Target, Cyclic-phosphate processing Receiver domain-containing protein: MKKLIVWLDDLRDPSNYGLPDAVWLKNSSEFMDFINDKGKLYRRVSEWHMDNDLGEVFEGYDCLSMLEEKFVFGKPPVVDNVKIFVHTSNPSAARKFMLAADSFKKFGIEIKQNIY

Starting nanobody, numbered sequentially along the chain: EVQLVESGGGLVQPGGSLRLSCAASGFPFSLFYMSWVRQAPGKGLEWIGRIYTLMSTLYNPSLKSLVTISRDNSKNTLYLQMNSLRAEDTATYYCAKDKYALHALQTGFDGLDYWGQGTTVTVSS

Backbone model:
Amino acid sequence: MKKLIVWLDDLRDPSNYGLPDAVWLKNSSEFMDFINDKGKLYRRVSEWHMDNDLGEVFEGYDCLSMLEEKFVFGKPPVVDNVKIFVHTSNPSAARKFMLAADSFKKFGIEIKQNIY
Amino acid sequence: EVQLVESGGGLVQPGGSLRLSCAASGFPFSLFYMSWVRQAPGKGLEWIGRIYTLMSTLYNPSLKSLVTISRDNSKNTLYLQMNSLRAEDTATYYCAKDKYALHALQTGFDGLDYWGQGTTVTVSS
């Protein structure tokens, strides 16, 4: 099955970071539309790249919480070795993401910090 | 300031139905999970259930057939629909702001950081 890469970042273009084919989501609204897609595309995502600061009240962490809800009450990934890469250098934000690691590990999903 | 104000309590006959409301203010309501809790006279607290930001719900298994939790983010309002009420459902019902935590299947009172004053439901013939 063809794997998808998601890039949640309001400013940085994934093509400039070696990921020209990533699904670029620029805000929380686009993220919610993606995870609620009727074709359940979220299940095919092998890499979630998530910045915390989205230039709005909703943060990447809120999007992470919505993703957890989707896996808990919806369907699990259909691809193996799913990773979530946290793109924030803010220590408080990074700590919040890393506190979620145990919850996502139950679905075979690893959370890693990856600062660009 | 966080404020949670429950309403809709009252006297209802056994087998009846009742919908409780909780008006929320002072925080970004749509970003938080919300819970209902109840306390029967002379009894301890009983967690009823939680509604998540994408409208998923998790219920206390013993109450699942009795209750439905919903929310309207445009009105900052949480709802509890109760059906087929019994005398043992007589209680004070509280809404609670559920602390933002990534432990989605966690039940009970962990994460409840602010509570309303409660609304009383009496089920009697």
């Amino acid at each position: 099955m063809k794997k998808l890469i998601v890039w949640l970042d309001d400013l940085r273009d994934p093509s400039n970071y070696g990921l020209p084919d990533a699904v670029w989501l620029k805000n929380s609204s686009e993220f919610m539309d993606f995870i609620n897609d009727k074709g359940k595309l979220y299940r095919r995502v092998s890499e979630w790249h998530m910045d915390n600061d989205l230039g709005e009240v909703f943060e990447g962490y809120d999007c992470l919480s919505m993703l957890e809800e989707k896996f808990v009450f919806g369907k699990p990934p259909v691809v193996d070795n799913v990773k979530i890469f946290v793109h924030t250098s803010n220590p408080s934000a990074a700590r919040k993401f890393m506190l979620a690691a145990d919850s996502f590990k139950k679905f075979g999903i690893e959370i890693k910090q990856n600062i660009y | 300031e966080v404020q949670l104000v429950e309403s809709g309590g009252g006297l209802v006959q056994p087998g009846g139905s009742l919908r409780l409301s909780c008006a929320a203010s002072g925080f970004p309501f749509s970003l938080f999970y919300m819970s209902w809790v109840r306390q029967a006279p002379g009894k301890g607290l009983e967690w009823i259930g939680r509604i998540y930001t994408l409208m998923s719900t998790l219920y206390n298994p013993s109450l699942k057939s009795l209750v439905t939790i919903s929310r309207d983010n445009s009105k900052n309002t949480l709802y509890l629909q109760m059906n087929s009420l019994r005398a043992e459902d007589t209680a004070t019902y509280y809404c609670a702001k559920d602390k933002y935590a990534l432990h989605a299947l966690q039940t009970g009172f962990d994460g409840l950081d602010y509570w309303g004053q409660g609304t009383t439901v009496t089920v009697s013939s």

Every structure and outcome here is computed from a prediction of the interface, not measured.

## Candidate 1

Q: What does p.Leu54Asn do in the binder's CDR2 loop?

A: This candidate is expected to be a much weaker binder than the starting design, which remains the template. Leu54 rests against target Met66 and Glu69, whereas the asparagine variant cannot be placed reliably. A polar amide is probably a poor substitute for leucine beside methionine.

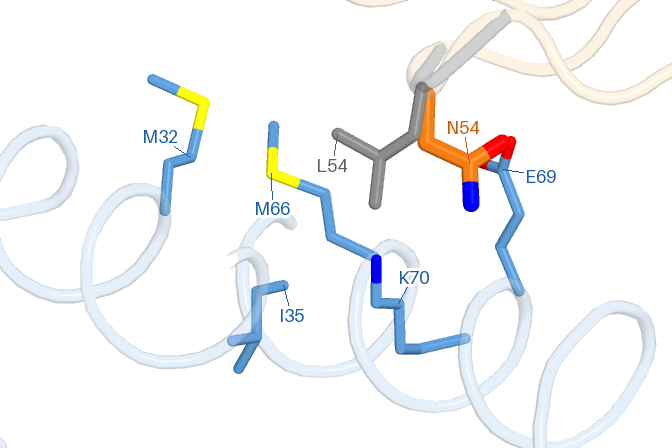
Mutation p.Leu54Asn overlaid on the template's pose, with the old side chain gray, the new one orange and target residues, including Met66 and Glu69, blue. Each close-up shows one of several predicted models, with close polar atoms joined by dashes; only those that persist from model to model count as bonds in the text.

## Candidate 2

Q: How does a negative charge, p.Leu54Glu, fare there?

A: A much weaker binder is expected, so Leu54 stays. No dependable pose emerges, but glutamate would plausibly lose the hydrophobic contact with target Met66 and be repelled by target Glu69.

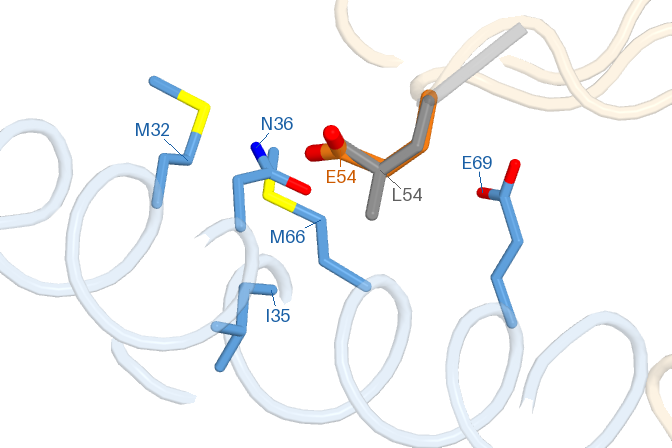
Mutation p.Leu54Glu overlaid on the template's pose, near target Met66 and Glu69.

## Candidate 3

Q: What follows from p.Thr53Leu, next door in CDR2?

A: The result is expected to be a stronger binder and becomes the template. Thr53 makes both side-chain and backbone hydrogen bonds to target Glu69. Leucine keeps only the backbone bond but adds packing against target Met66, which apparently outweighs the lost polar contact.

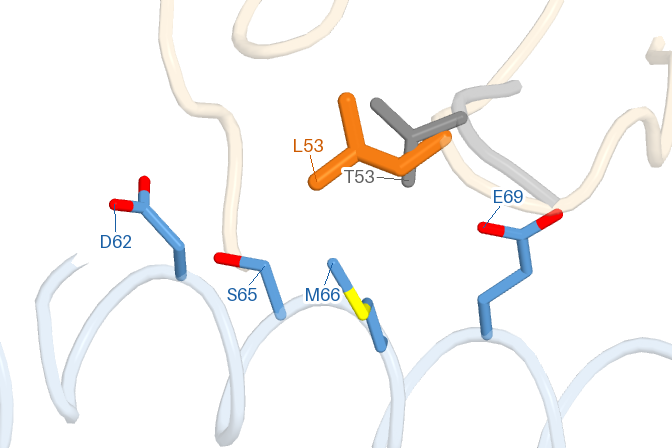
Mutation p.Thr53Leu beside target Ser65, Met66 and Glu69.

## Candidate 4

Q: How does an aromatic ring in CDR2, p.Leu54Trp, compare?

A: It is expected to give a much weaker binder and is dropped. In the template, Leu54 touches target Met66, Glu69 and Lys70. Tryptophan keeps the first two and the backbone bond to Glu69, but trades Lys70 for target Met32. Shape seems to matter here as well as hydrophobicity.

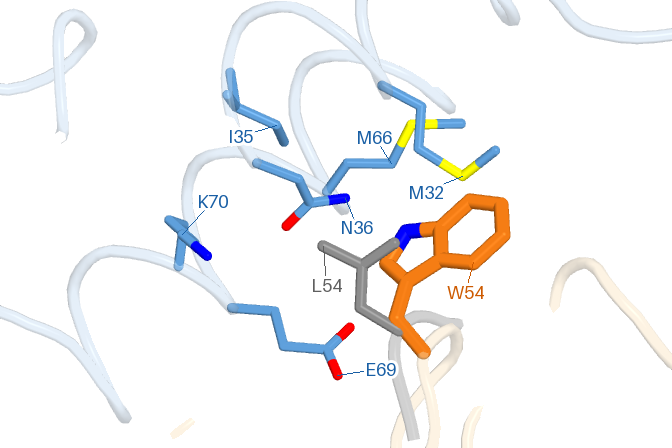
Mutation p.Leu54Trp among target Met32, Met66, Glu69 and Lys70.

## Candidate 5

Q: What comes of pairing p.Pro28Thr in CDR1 with p.Met55Gly in CDR2?

A: A stronger binder is expected, and both mutations enter the template. Pro28 has no lasting contact, while threonine grazes target Val57. Binder position 55 bonds to target Glu69 through its backbone either way. Both loops may gain freedom to settle, but neither mutation can be credited alone.

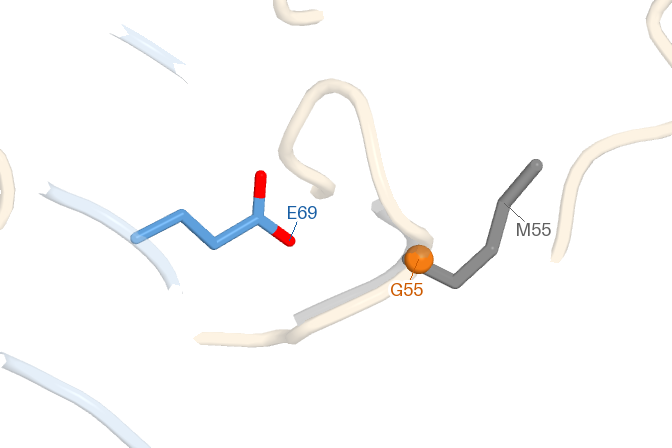
Mutation p.Met55Gly beside target Glu69.

## Candidate 6

Q: What about p.Leu31Gly in CDR1 together with p.Ser56Gln in CDR2?

A: The pair is expected to make a weaker binder, so neither is kept. Leu31 lies against target Phe58 and Asp62, which glycine hardly reaches. Glutamine preserves Ser56's packing but loses its side-chain hydrogen bond to target Glu69. Either loss could be responsible, despite a new contact between binder Thr28 and target Phe58.

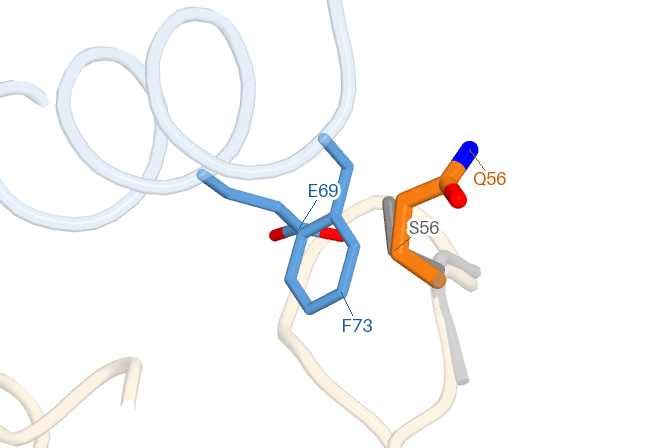
Mutation p.Ser56Gln beside target Glu69 and Phe73.

## Candidate 7

Q: What does a positive charge in CDR1, p.Leu31Lys, do?

A: This candidate is expected to be a stronger binder and takes over as the template. Like leucine, lysine lies against target Phe58 and Asp62. It also forms a salt bridge with Asp62 and a hydrogen bond to the backbone of target Val57. Its hydrocarbon stem seems to preserve the packing while its charged tip finds polar partners.

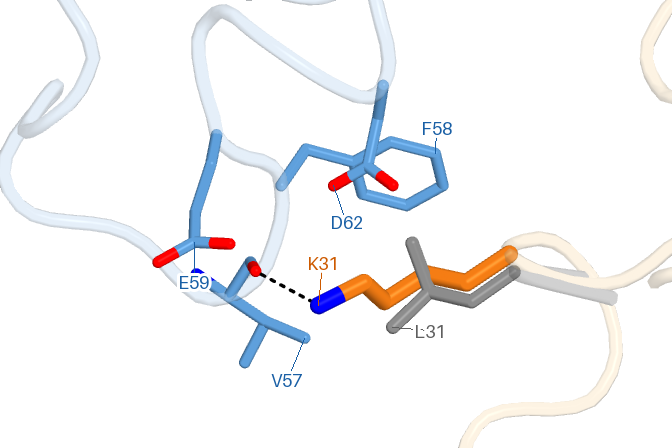
Mutation p.Leu31Lys with target Val57, Phe58 and Asp62.

## Candidate 8

Q: How does p.Leu53Asn in CDR2 fare?

A: A weaker binder is expected, and the template keeps Leu53. Asparagine retains the backbone bond to target Glu69 and gains a hydrogen bond to target Ser65, but no longer touches target Met66. As with threonine, a polar contact appears to be worth less here than nonpolar packing.

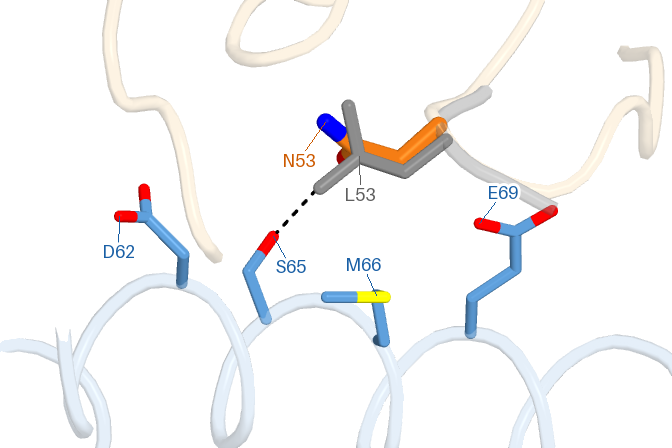
Mutation p.Leu53Asn near target Ser65, Met66 and Glu69.

## Candidate 9

Q: What happens when p.Lys31Ser in CDR1 accompanies p.His103Pro in CDR3?

A: Together they are expected to yield a much weaker binder, and the template stands. Serine loses Lys31's contacts with target Val57, Phe58 and Asp62, including the salt bridge. Proline, which has no backbone NH, loses His103's backbone bond to target Glu68. The binder also shifts on the target, and the two effects cannot be separated.

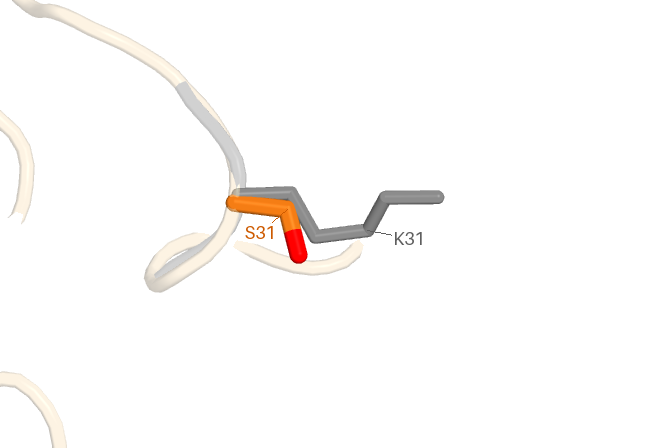
Mutation p.Lys31Ser, with the template overlaid on the new pose and no target residue near enough to draw.

## Candidate 10

Q: What is the effect of p.Lys31Tyr in CDR1?

A: The variant is expected to be a much weaker binder, so Lys31 remains. Tyrosine leans on target Val57 and Phe58 but gives up the hydrogen bond to Val57 and the salt bridge with target Asp62. A neutral ring apparently cannot replace those polar links.

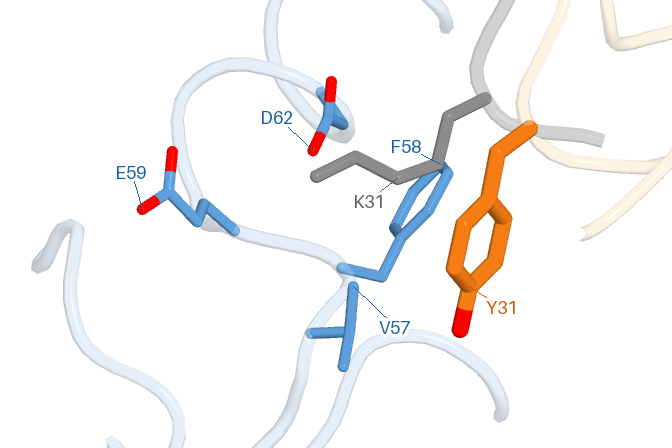
Mutation p.Lys31Tyr with target Val57, Phe58 and Asp62.

## Candidate 11

Q: How does a lysine in CDR2, p.Ser56Lys, compare?

A: It is expected to make a weaker binder and is set aside. Packing against target Glu69 and Phe73 persists, as does the backbone bond, but serine's side-chain hydrogen bond to Glu69 disappears. No salt bridge replaces it, which suggests that a short, well-placed hydroxyl suits this spot better than a long, charged chain.

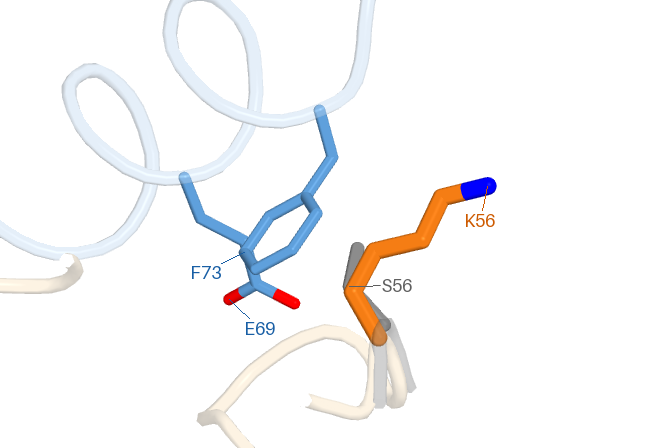
Mutation p.Ser56Lys beside target Glu69 and Phe73.

## Candidate 12

Q: What does p.Leu102Trp do in CDR3?

A: A much weaker binder is expected, leaving the template unchanged. Leu102 nestles against target Tyr61, Leu99 and Ala100. Tryptophan may be too bulky for this hydrophobic patch, though its pose is too uncertain to tell.

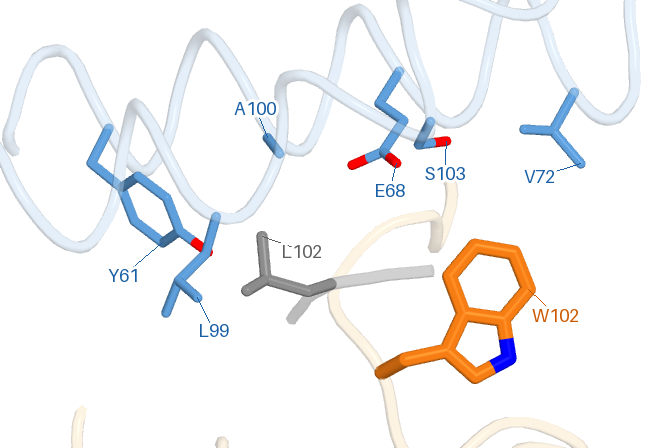
Mutation p.Leu102Trp near target Tyr61, Leu99 and Ala100.

## Candidate 13

Q: What comes of p.Leu54Arg in CDR2?

A: This is expected to be a much weaker binder, and Leu54 is retained. Arginine keeps the contacts with target Met66 and Glu69, swaps target Lys70 for Met32, and hydrogen-bonds to target Asn36. Binder Tyr33 also gains a bond to target Glu68. These additions may not repay the cost of a long, charged side chain among methionines.

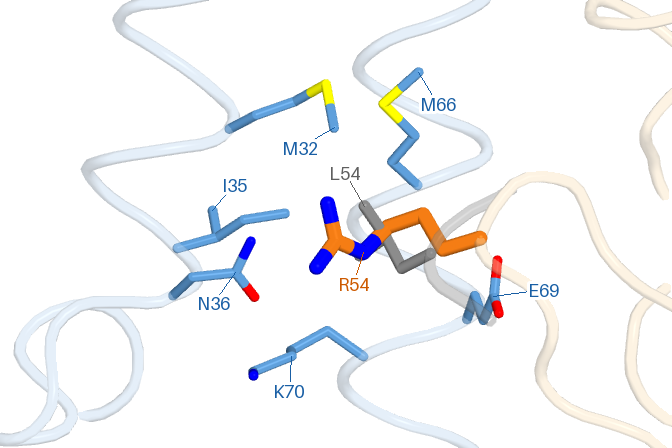
Mutation p.Leu54Arg among target Met32, Asn36, Met66 and Lys70.

## Candidate 14

Q: How does p.Ala101Lys in CDR3 fare?

A: The expectation is a much weaker binder, so alanine stays. Ala101 only brushes target Tyr61, Ser65 and Glu68, yet the lysine variant has no reliable pose. A position with little contact may still have little room to spare.

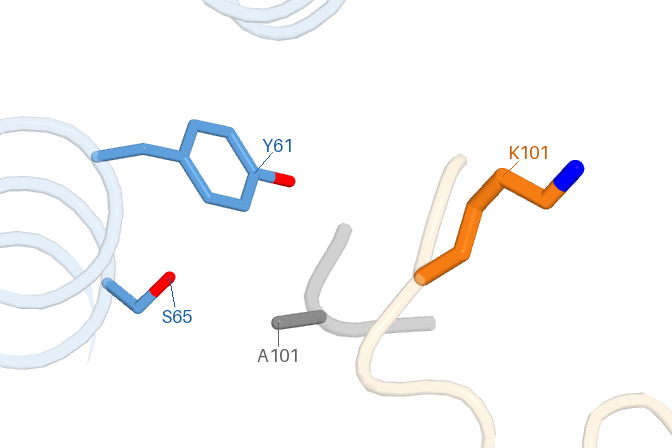
Mutation p.Ala101Lys overlaid on the template's pose, near target Tyr61 and Ser65.

## Candidate 15

Q: What follows from combining p.His103Pro and p.Ala104Gly in CDR3?

A: The combination is expected to be a much weaker binder and is not carried forward. Proline loses His103's backbone bond to target Glu68 and sits against target Tyr61, Leu99 and Ala100, while binder Leu102 lets go of Tyr61 and Ala100. Glycine keeps Ala104's backbone bond but loses its packing against target Glu68 and Val72. New contacts, from binder Leu54 to target Met32 and binder Ala101 to target Tyr61, apparently do not compensate. Neither mutation can be blamed alone.

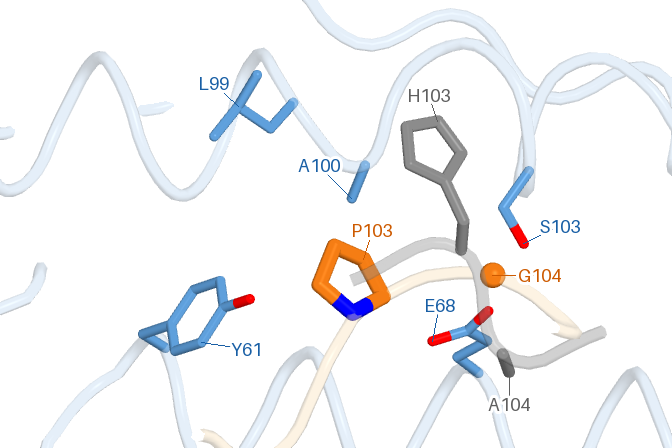
Mutations p.His103Pro and p.Ala104Gly near target Tyr61, Glu68 and Leu99, with the template overlaid on the new pose.

## Candidate 16

Q: What is the effect of p.Thr57Ile in CDR2?

A: The candidate is expected to bind about as well as the template, which keeps Thr57. Both side chains merely skim target Phe73, probably too lightly for their difference in polarity to matter.

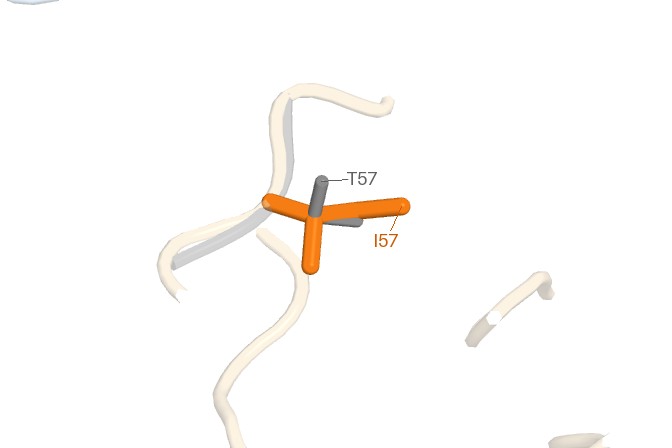
Mutation p.Thr57Ile, with no target residue near enough to draw.

## Candidate 17

Q: How does a small hydroxyl side chain in CDR2, p.Leu54Ser, compare?

A: It is expected to give a much weaker binder, and the template holds. No trustworthy pose results. Serine is presumably too short and polar to reproduce leucine's fit against target Met66, Glu69 and Lys70.

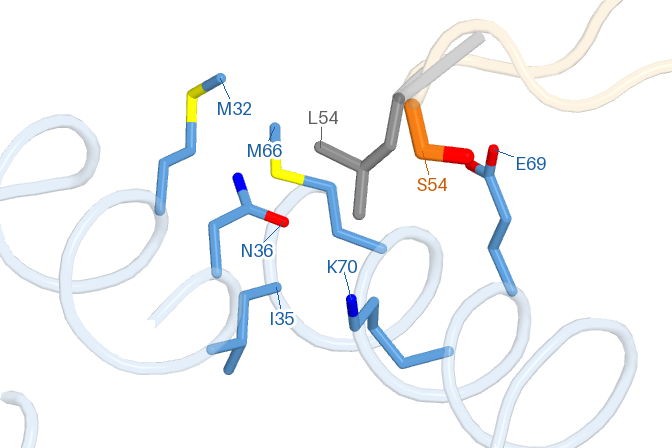
Mutation p.Leu54Ser overlaid on the template's pose, near target Met66, Glu69 and Lys70.

## What the predictions favor

Candidate 7 ranks best overall. It carries p.Pro28Thr, p.Leu31Lys, p.Thr53Leu and p.Met55Gly, has a confidently modelled interface, and is expected to be a much stronger binder than the starting design.

Its sequence: EVQLVESGGGLVQPGGSLRLSCAASGFTFSKFYMSWVRQAPGKGLEWIGRIYLLGSTLYNPSLKSLVTISRDNSKNTLYLQMNSLRAEDTATYYCAKDKYALHALQTGFDGLDYWGQGTTVTVSS

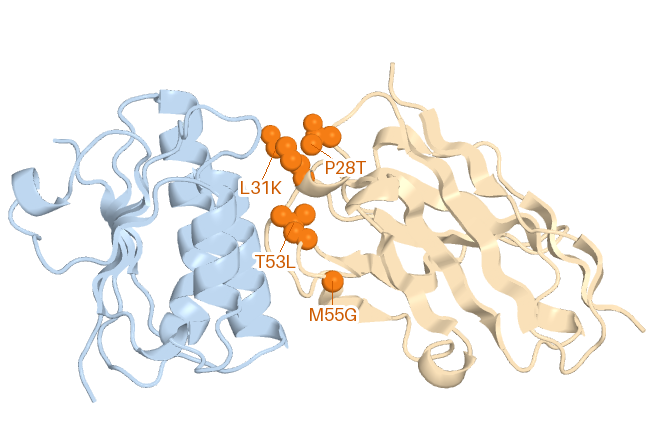
The whole final complex, with the target pale blue, the binder pale orange and side chains that differ from the start as orange spheres.

The predictions favor a CDR2 whose residues 53 to 56 hold target Glu69 through backbone hydrogen bonds. Leucines at 53 and 54 cover target Met66, Ser56 adds a hydroxyl bond to Glu69, and binder Tyr52 lies against target Glu69 and Phe73. In CDR1, lysine is preferred at 31, where it combines packing with a salt bridge to target Asp62. Binder Thr28 and Gly55 are supported only as a pair.

In CDR3, the favored arrangement keeps Ala101 small and sets Leu102 against target Tyr61, Leu99 and Ala100. The backbones of binder His103 and Ala104 bond to target Glu68, while Ala104 and Leu105 cover target Val72.

The predictions argue against polar, charged or oversized replacements at binder position 54, small polar residues at 53, long side chains at 56, tyrosine at 31, lysine at 101 and tryptophan at 102. Proline at 103 is also suspect, though it appears only alongside other mutations.